The target was a putative toxin-antitoxin system toxin component of the PIN family.

Target sequence: MGKKTKVVLDTNIWVSIFFNKTLGKEFDDLFNSGEIEVFVSEEILREIARVLEYPKIKTVLEKAGISSKEVLREISGLSKVVNPKRKLKIIREDPEDNKFLECALECGAEYIVSGDKHLLRAGEFEGIKIIPAREFIERMR

Starting antibody Fv, numbered sequentially along each chain: VH: EVKLLESGGGLVKPGGSLKLSCTASGISLYKGAFSWVRQIPEKRLEWVASIFGQTQTYYPDSVAGRFTISRDNVRNILYLQMSSLRSEDTALYYCARLGADDYWGQGTLVTVSS VL: DIVMTQAAFSNPVTLGTSASISCRSTKSVVDSDGNIQLYWYLQKPGQSPQLLIYQDFKRASGVPNRFSSSGSGTDFTLRISRVEAEDVGVYYCAQRLEGRWTFGGGTKLEIK

Predicted structure:
């Protein structure tokens, strides 16, 4: 089995997998392919949990017959949980975004996939490329 | 137009095995939870398995360890692998989406008899 | 698992009148988010079940407003106003906590 691409997904990417038909299908294909290895931290999981409680998102979950807890279990099952040792202050405009850099550094990720403009403007951090979801999917083809 | 079509039912002896299939069209199996629900004719409904995503499967104690739900997202087929079958497993087996946008197949009959 | 209990038969009803169907659970069906995970299904003769009421007593798409549900704790009621001939069938309550479903035994609605 070859080496898998290590990646960290930001919170909105995780949530979009369940909202966006095209993106959800493409990431489902990637998870099944065995070509990627996805990492999260407890801090990232807590942020996902908060977002899953938004009313619009809860309505989508009701239609699909699933709960926020089941989504969190799925995310945990699709990923590896790491406990970052370093605290970073790289993103000053939105300090909450540093948790993605911390997670990516801890696991040795090649990519952070994000739609967040502050993260995307950083572009690269210690060899870790920060790119949008469409670009990531194209590179994994 | 969403359709769920079950197949693979039939006659099997106690202790035997059988694999049911449910072909889905108009809906993708990766989106949401999908379930198998069985019904003994003119009797109650009994949920027997659910799957959500790639990692979440659920079973009642009555079938735990004997039944396995799985899916093929490429072919869009839901499966129920049944083993160590007993006479009380005789039922019409429905493939279903049980959320607020519910969908049910017509069922496939499984008969466990000597 | 949570047991859902229903009487097997309702009293026969006259067309155009109201019917009530009761359901009792052995434990609360309220999830950790405070949502009532109680569902009602109708199975008409010769058909697959169809959803009537879902989470927090909401009506499923296409279900007439003469169907409603209420309840608290472990006692729940489905109410059908102005019963029509097409309402004949078996009504099931169900719960869904932690991804696990339990159906009641079903209540048959009969027309006089």
């Amino acid at each position: 089995m070859g080496k898998k691409t290590k990646v960290v997904l930001d919170t909105n990417i995780w949530v979009s997998i369940f909202f966006n038909k095209t993106l959800g299908k493409e990431f489902d294909d990637l998870f099944n392919s065995g070509e990627i290895e996805v990492f999260v931290s407890e801090e990232i999981l807590r942020e996902i949990a908060r977002v899953l409680e938004y009313p619009k998102i809860k309505t989508v979950l009701e239609k699909a017959g699933i709960s926020s807890k089941e989504v969190l279990r799925e995310i945990s099952g699709l990923s590896k949980v790491v406990n970052p040792k370093r605290k970073l202050k790289i993103i000053r405009e939105d300090p909450e975004d540093n948790k993605f850099l911390e997670c990516a550094l801890e696991c040795g990720a090649e990519y952070i996939v994000s739609g967040d403009k502050h993260l995307l403007r950083a572009g690269e951090f210690e060899g870790i490329k920060i790119i949008p979801a469409r670009e990531f999917i194209e590179r994994m083809r | 137009e969403v359709k769920l079509l079950e197949s693979g039912g039939g006659l099997v002896k106690p202790g035997g095995s059988l694999k049911l299939s449910c072909t889905a069209s108009g809906i993708s199996l990766y989106k949401g939870a999908f379930s198998w629900v069985r019904q003994i004719p003119e009797k109650r409904l009994e949920w027997v398995a659910s799957i959500f995503g790639q990692t979440q499967t659920y079973y009642p104690d009555s079938v735990a360890g004997r039944f396995t739900i799985s899916r093929d997202n490429v072919r869009n087929i839901l499966y129920l692998q049944m083993s160590s079958l007993r006479s009380e497993d005789t039922a019409l087996y429905y493939c279903a989406r049980l959320g607020a946008d519910d969908y049910w197949g017509q069922g496939t009959l499984v008969t466990v008899s000597s | 698992d949570i047991v859902m209990t229903q009487a097997a038969f309702s009293n026969p009803v006259t067309l155009g009148t109201s019917a009530s169907i009761s359901c009792r659970s052995t434990k609360s069906v309220v999830d950790s988010d405070g949502n009532i995970q109680l569902y009602w299904y109708l199975q008409k003769p010769g058909q697959s079940p169809q959803l009537l009421i879902y989470q927090d007593f909401k009506r499923a798409s296409g279900v007439p407003n003469r169907f409603s549900s209420s309840g608290s704790g472990t006692d729940f009621t489905l109410r059908i106003s102005r019963v029509e001939a097409e309402d004949v069938g078996v009504y099931y309550c169900a719960q869904r906590l932690e991804g696990r479903w339990t159906f009641g035994g079903g209540t048959k609605l009969e027309i006089k």

All structures and binding effects described here were predicted by computation, and none was measured experimentally.

The first candidate carried H:Y58L/H:R97K/L:S32I (H: and L: mark the binder's heavy and light chains; target residues have no prefix), and predicted affinity fell. The antibody settled into a different pose. H:Y58 had hydrogen-bonded to R73, whereas H:L58 lay against G77 and L78. H:R97 had bonded to the K63 backbone and rested on A64, but H:K97 found no stable partner. L:S32 had grazed K69, while L:I32 met L45 and R46. Losing the polar anchors may have let the pose shift, and the starting design was kept.

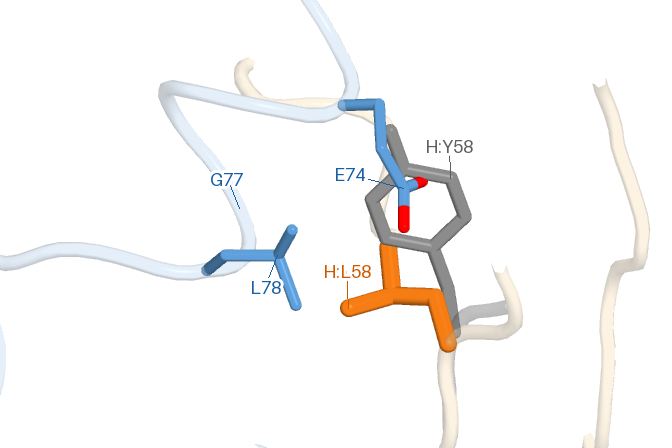
H:Y58L near E74, G77 and L78, with the old binder laid onto the new pose, the old side chain gray, the new one orange and target residues blue. In every panel, a dashed line is a polar contact in that particular model; the text follows the consensus of the predictions, so the two can differ.

H:Y30N alone left predicted affinity about the same. The tyrosine had bonded to the K21 backbone and covered G24, K25 and D28; the smaller asparagine hydrogen-bonded to D28 instead. H:A100 also lost its backbone bond to E62. The new polar contact perhaps offset these losses, but the swap was not adopted.

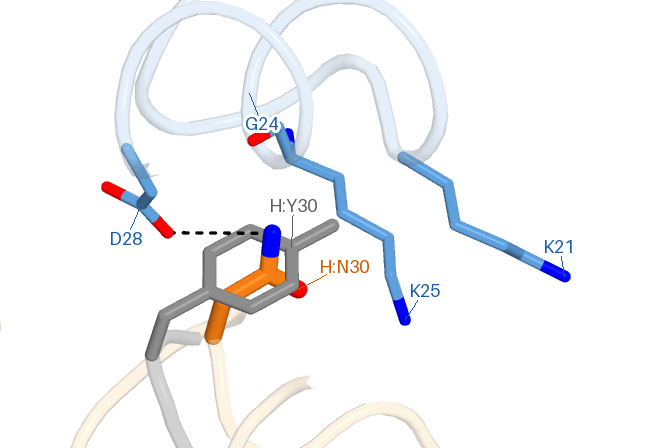
H:Y30N beside K21, G24, K25 and D28.

With H:K31Q, predicted affinity rose. The lysine had only brushed F19 and K21, while the glutamine packed against K21. Elsewhere, H:Q56 gained a hydrogen bond to R73 and L:R96 came away from I66. Removing a positive charge beside a target lysine plausibly eased repulsion and allowed a closer fit. This candidate became the best design so far.

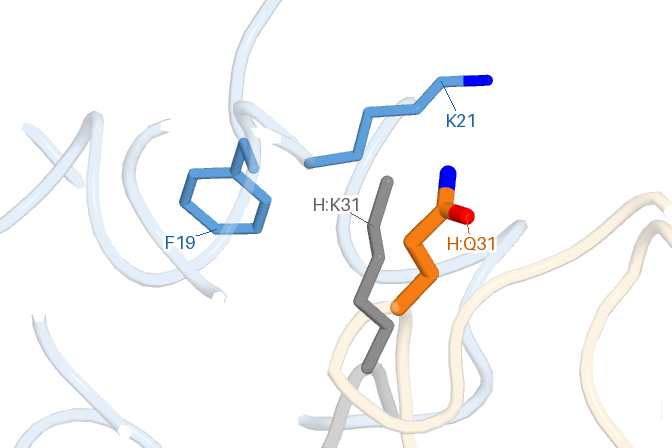
H:K31Q next to F19 and K21.

Adding H:G32W/H:G99H/L:K58R gave what was expected to be a much weaker binder. H:W32 made scant contact, like the glycine before it, and L:R58 preserved the salt bridge to E62. H:H99 turned glancing contacts into a bond to the E62 backbone and packing against A64 and G65. However, the backbone bonds from H:A33 to A64 and from H:A100 to E62 disappeared. Bulk in place of glycine may have distorted these loops, and the swaps were dropped.

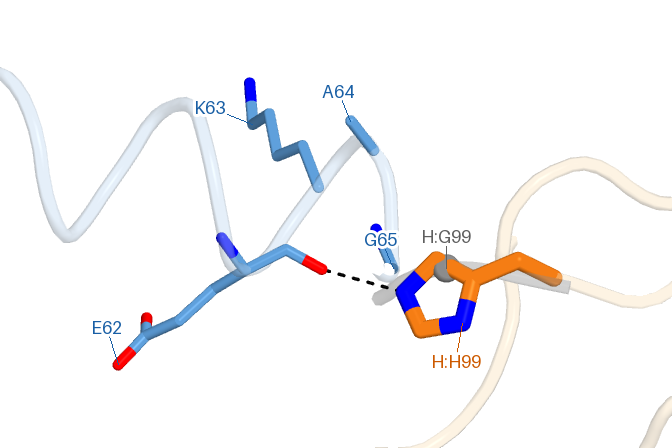
H:G99H alongside E62, K63, A64 and G65.

H:Y30L/H:T55S/H:A100G made little difference to predicted affinity and was set aside. H:L30 kept only D28 from the tyrosine's patch. H:S55 merely skimmed E74, giving up the threonine's hydrogen bonds and packing. H:G100 no longer leaned on K63 but retained the backbone bonds to E62 and K63, which need no side chain. Salt bridges to D28 and K69 were lost elsewhere too, so the contacts did not explain this tolerance.

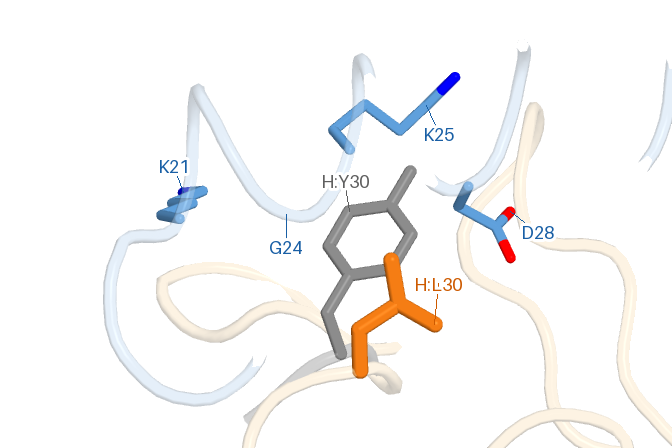
H:Y30L with K21, G24, K25 and D28.

Predicted affinity also held steady with L:N35D. The asparagine had hardly reached the target's K58, and the aspartate formed a salt bridge with it. A surface ion pair often gains little because both charges must shed some water, which may have applied here. The best design so far still carried only H:K31Q.

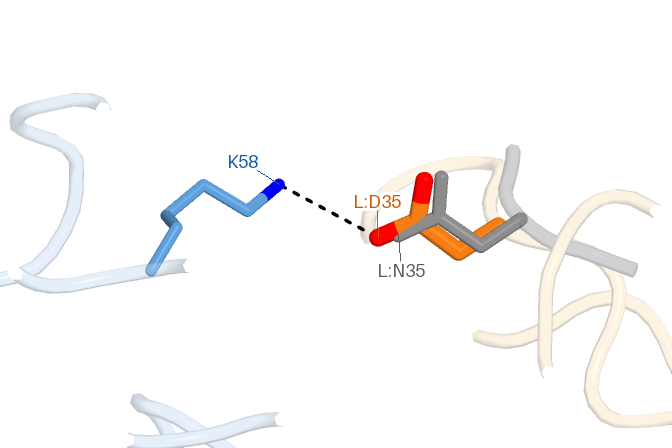
L:N35D and the target's K58.

The candidate with H:S28Y/H:T55M/H:R97Y was expected to be a weaker binder. H:Y28 lost the serine's faint contact with K21. H:M55 kept its backbone bond to E74 but lacked the threonine's hydroxyl bond and its contact with L78. H:Y97 reproduced the arginine's contacts with K63 and A64, though without the charge. No single swap could be blamed, and none was kept.

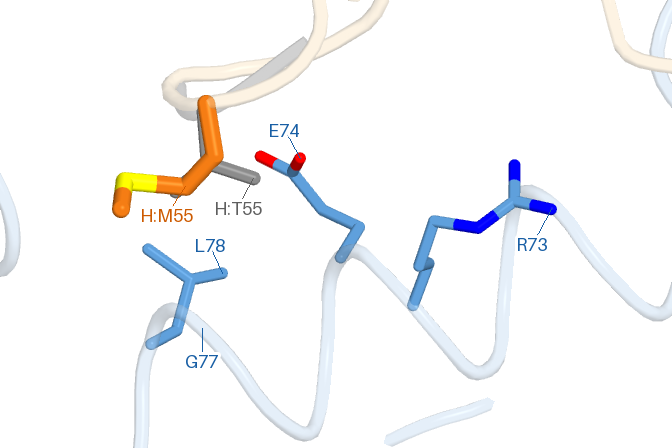
H:T55M near R73, E74, G77 and L78.

H:D101E left predicted affinity essentially unchanged and was not retained. Both acids packed against K63 and bonded to it backbone to backbone, an arrangement that seemed indifferent to an extra methylene group.

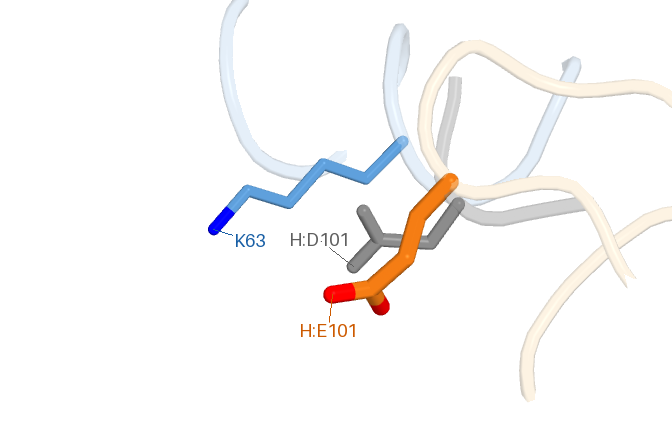
H:D101E beside K63.

After H:T55H, predicted affinity again stayed level. Histidine preserved the backbone bond to E74 and the packing against G77 and L78, but lost the threonine's side-chain bond to E74. Neighbouring H:Q56 picked up a bond to E74, and H:Y30 gained bonds to the K21 and K25 backbones, possibly in compensation. The hydroxyl thus appeared replaceable, although threonine stayed in the design.

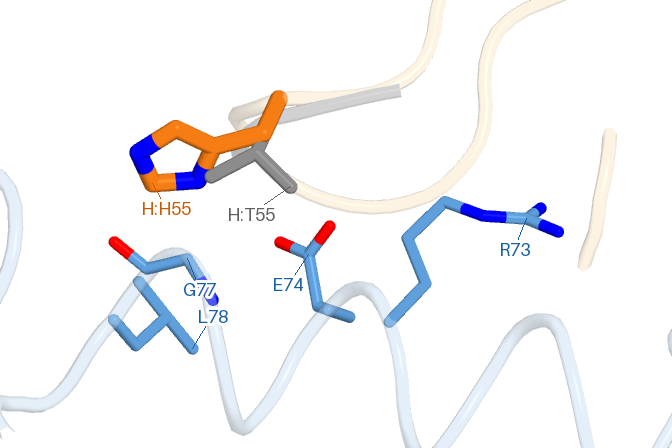
H:T55H with R73, E74, G77 and L78.

The combination H:Y30N/H:A33M/L:N35D was expected to be a stronger binder. H:N30 exchanged the tyrosine's packing for a hydrogen bond to the K21 backbone, and H:S28 settled against K21. H:M33 kept the alanine's backbone bond to A64 while its long, flexible side chain reached E70. L:D35 again paired with the target's K58, although L:E98 lost its salt bridge to K69.

H:Y30N and L:N35D had each been neutral alone, suggesting that the gain came from the methionine or from the swaps acting together; H:A33M was never tested alone. All three joined H:K31Q in the best design so far.

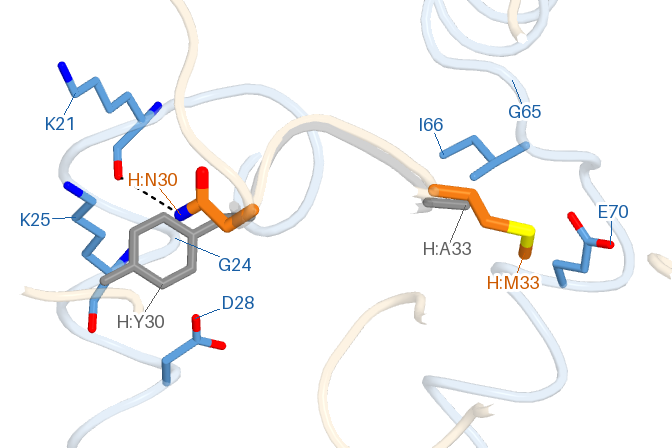
H:Y30N/H:A33M among K21, D28, I66 and E70.

Predicted affinity fell sharply with H:Y58W/H:R97W/H:G99Y. H:W58 lay against E70 in place of the tyrosine's bond to R73, and H:W97 still met A64 but lost the arginine's bond to the K63 backbone. H:Y99 pressed on A64 and G65, which the glycine had only grazed, while H:M33 lost its hold on A64 and E70. The large rings probably crowded a surface better served by hydrogen bonds, and the candidate was discarded.

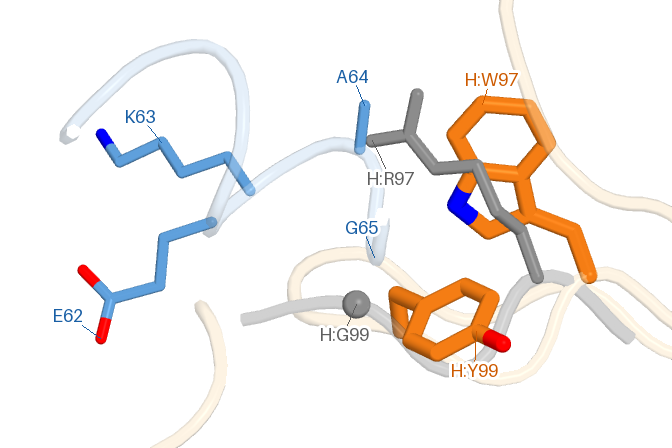
H:R97W/H:G99Y near E62, K63, A64 and G65.

H:F52Y/H:A100L/H:D101T also brought a large fall in predicted affinity and was rejected. H:Y52 contacted F18, I66, E70 and V71 just as the phenylalanine had. H:L100 gained packing against K63 and H:T101 lost it, with both keeping their backbone bonds. These modest changes did not account for so large a drop. Placing a hydroxyl in a mostly hydrophobic patch, or removing an acid near K63, might have contributed.

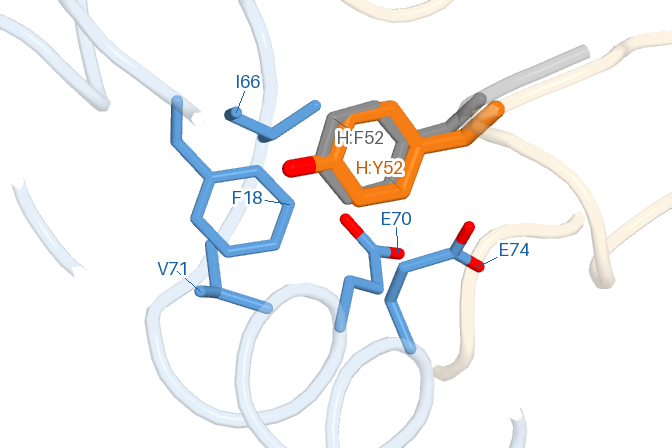
H:F52Y with F18, I66, E70, V71 and E74.

A weaker binder was expected from H:N30K/H:Q31L/H:M33L. H:K30 traded the bond to the K21 backbone for a salt bridge with D28 and packing around I17 and G24, and H:L31 made firmer contact with F19. H:L33 kept the backbone bond to A64 but no longer reached E70, and L:D35 lost its salt bridge. The losses apparently outweighed the gains, so the best design so far stood.

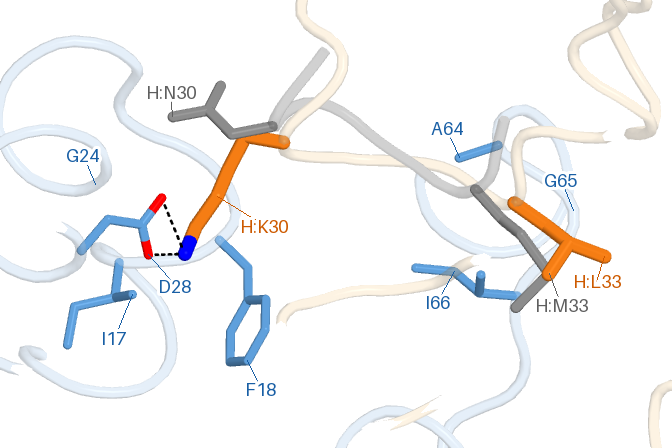
H:N30K/H:M33L among I17, G24, D28, A64 and I66.

With the single swap H:Q56K, predicted affinity fell. The glutamine had bonded to the E70 backbone and lain against E70 and R73; the lysine kept only the R73 contact. H:M33 also left E70, and H:Y58 lost its bond to R73. A positive charge beside that arginine likely unsettled the local network, and the glutamine was kept.

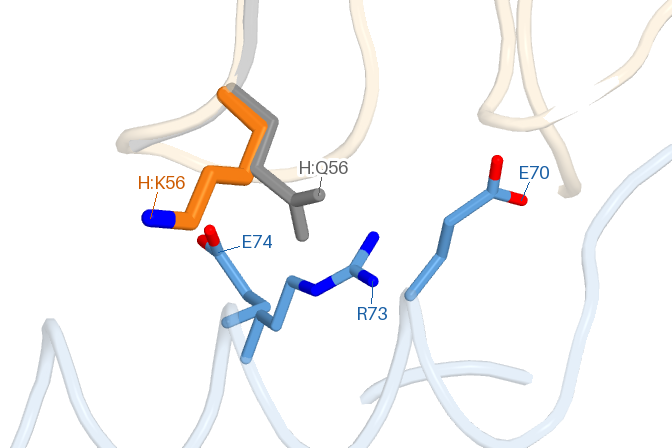
H:Q56K beside E70, R73 and E74.

The framework swap L:Y54H had no clear effect on predicted affinity and was not taken forward. Either ring only brushed E62, so there was presumably little to gain or lose.

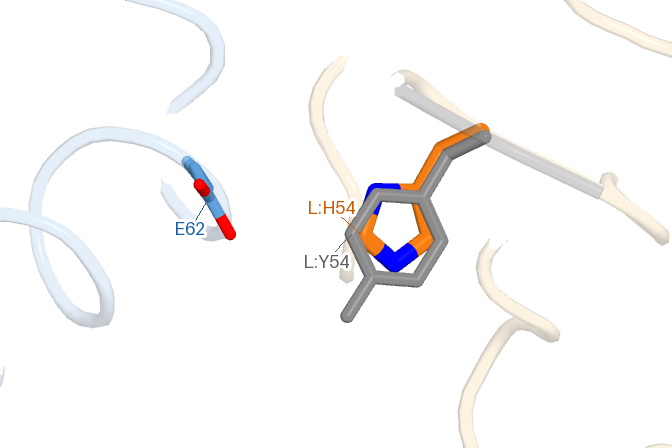
L:Y54H near E62.

H:Q54F/H:T55S/L:Y54V was expected to be a far weaker binder. H:Q54 had hydrogen-bonded to D28 and N32 through its amide, which phenylalanine could not do, although it packed against D28, F31 and L78. H:S55 kept a side-chain bond to E74 but lost the threonine's backbone bond and packing. L:V54 lost the tyrosine's slight contact with E62, and L:D35 came close to that like charge. The missing amide was a plausible cause, though not isolated, and the swaps were abandoned.

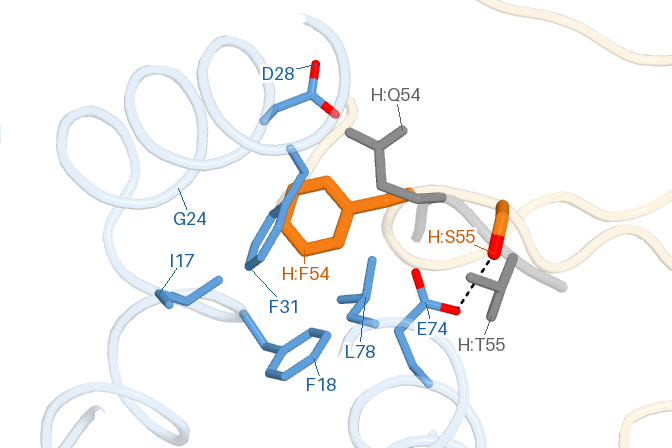
H:Q54F/H:T55S among D28, F31, E74 and L78.

The best design overall carried H:Y30N/H:K31Q/H:A33M/L:N35D. Its interface was modelled with confidence, and it was expected to be a much stronger binder than the starting antibody.

Final sequence: VH: EVKLLESGGGLVKPGGSLKLSCTASGISLNQGMFSWVRQIPEKRLEWVASIFGQTQTYYPDSVAGRFTISRDNVRNILYLQMSSLRSEDTALYYCARLGADDYWGQGTLVTVSS VL: DIVMTQAAFSNPVTLGTSASISCRSTKSVVDSDGDIQLYWYLQKPGQSPQLLIYQDFKRASGVPNRFSSSGSGTDFTLRISRVEAEDVGVYYCAQRLEGRWTFGGGTKLEIK

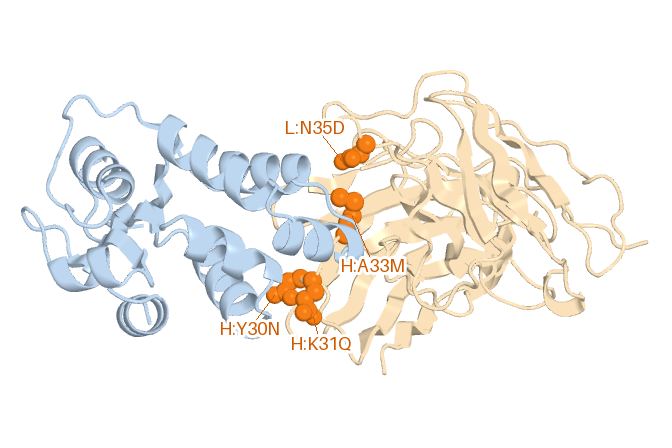
The whole final complex, with the target pale blue, the binder pale orange and the side chains that differ from the start as orange spheres.

Taken together, the predictions favored a hydrophobic contact surrounded by well-placed polar groups. In the second heavy-chain loop, this meant a nonpolar ring at H:F52 against F18, I66 and V71, an amide at H:Q54 for D28 and N32, a neutral amide at H:Q56 beside E70 and R73, and a hydroxyl at H:Y58 for R73. H:T55 held E74 but tolerated histidine. The first loop did best with uncharged H:N30 and H:Q31 near K21, and with H:M33 long enough to reach E70. The target backbone from E62 to G65 was held by H:M33, H:R97, H:A100, H:D101 and L:R96, while complementary charges paired H:R71 with D28, L:D35 with K58, L:K58 with E62 and L:R96 with E70.

The predictions disfavored lysine in place of H:Q31 or H:Q56, both near positive target residues. Less certainly, because the swaps came in groups, they disfavored large rings at H:G32 and H:G99 and replacement of H:F52, H:Q54, H:Y58 or H:R97. Added packing or a new salt bridge did not by itself guarantee higher predicted affinity, especially when existing hydrogen bonds were lost in exchange.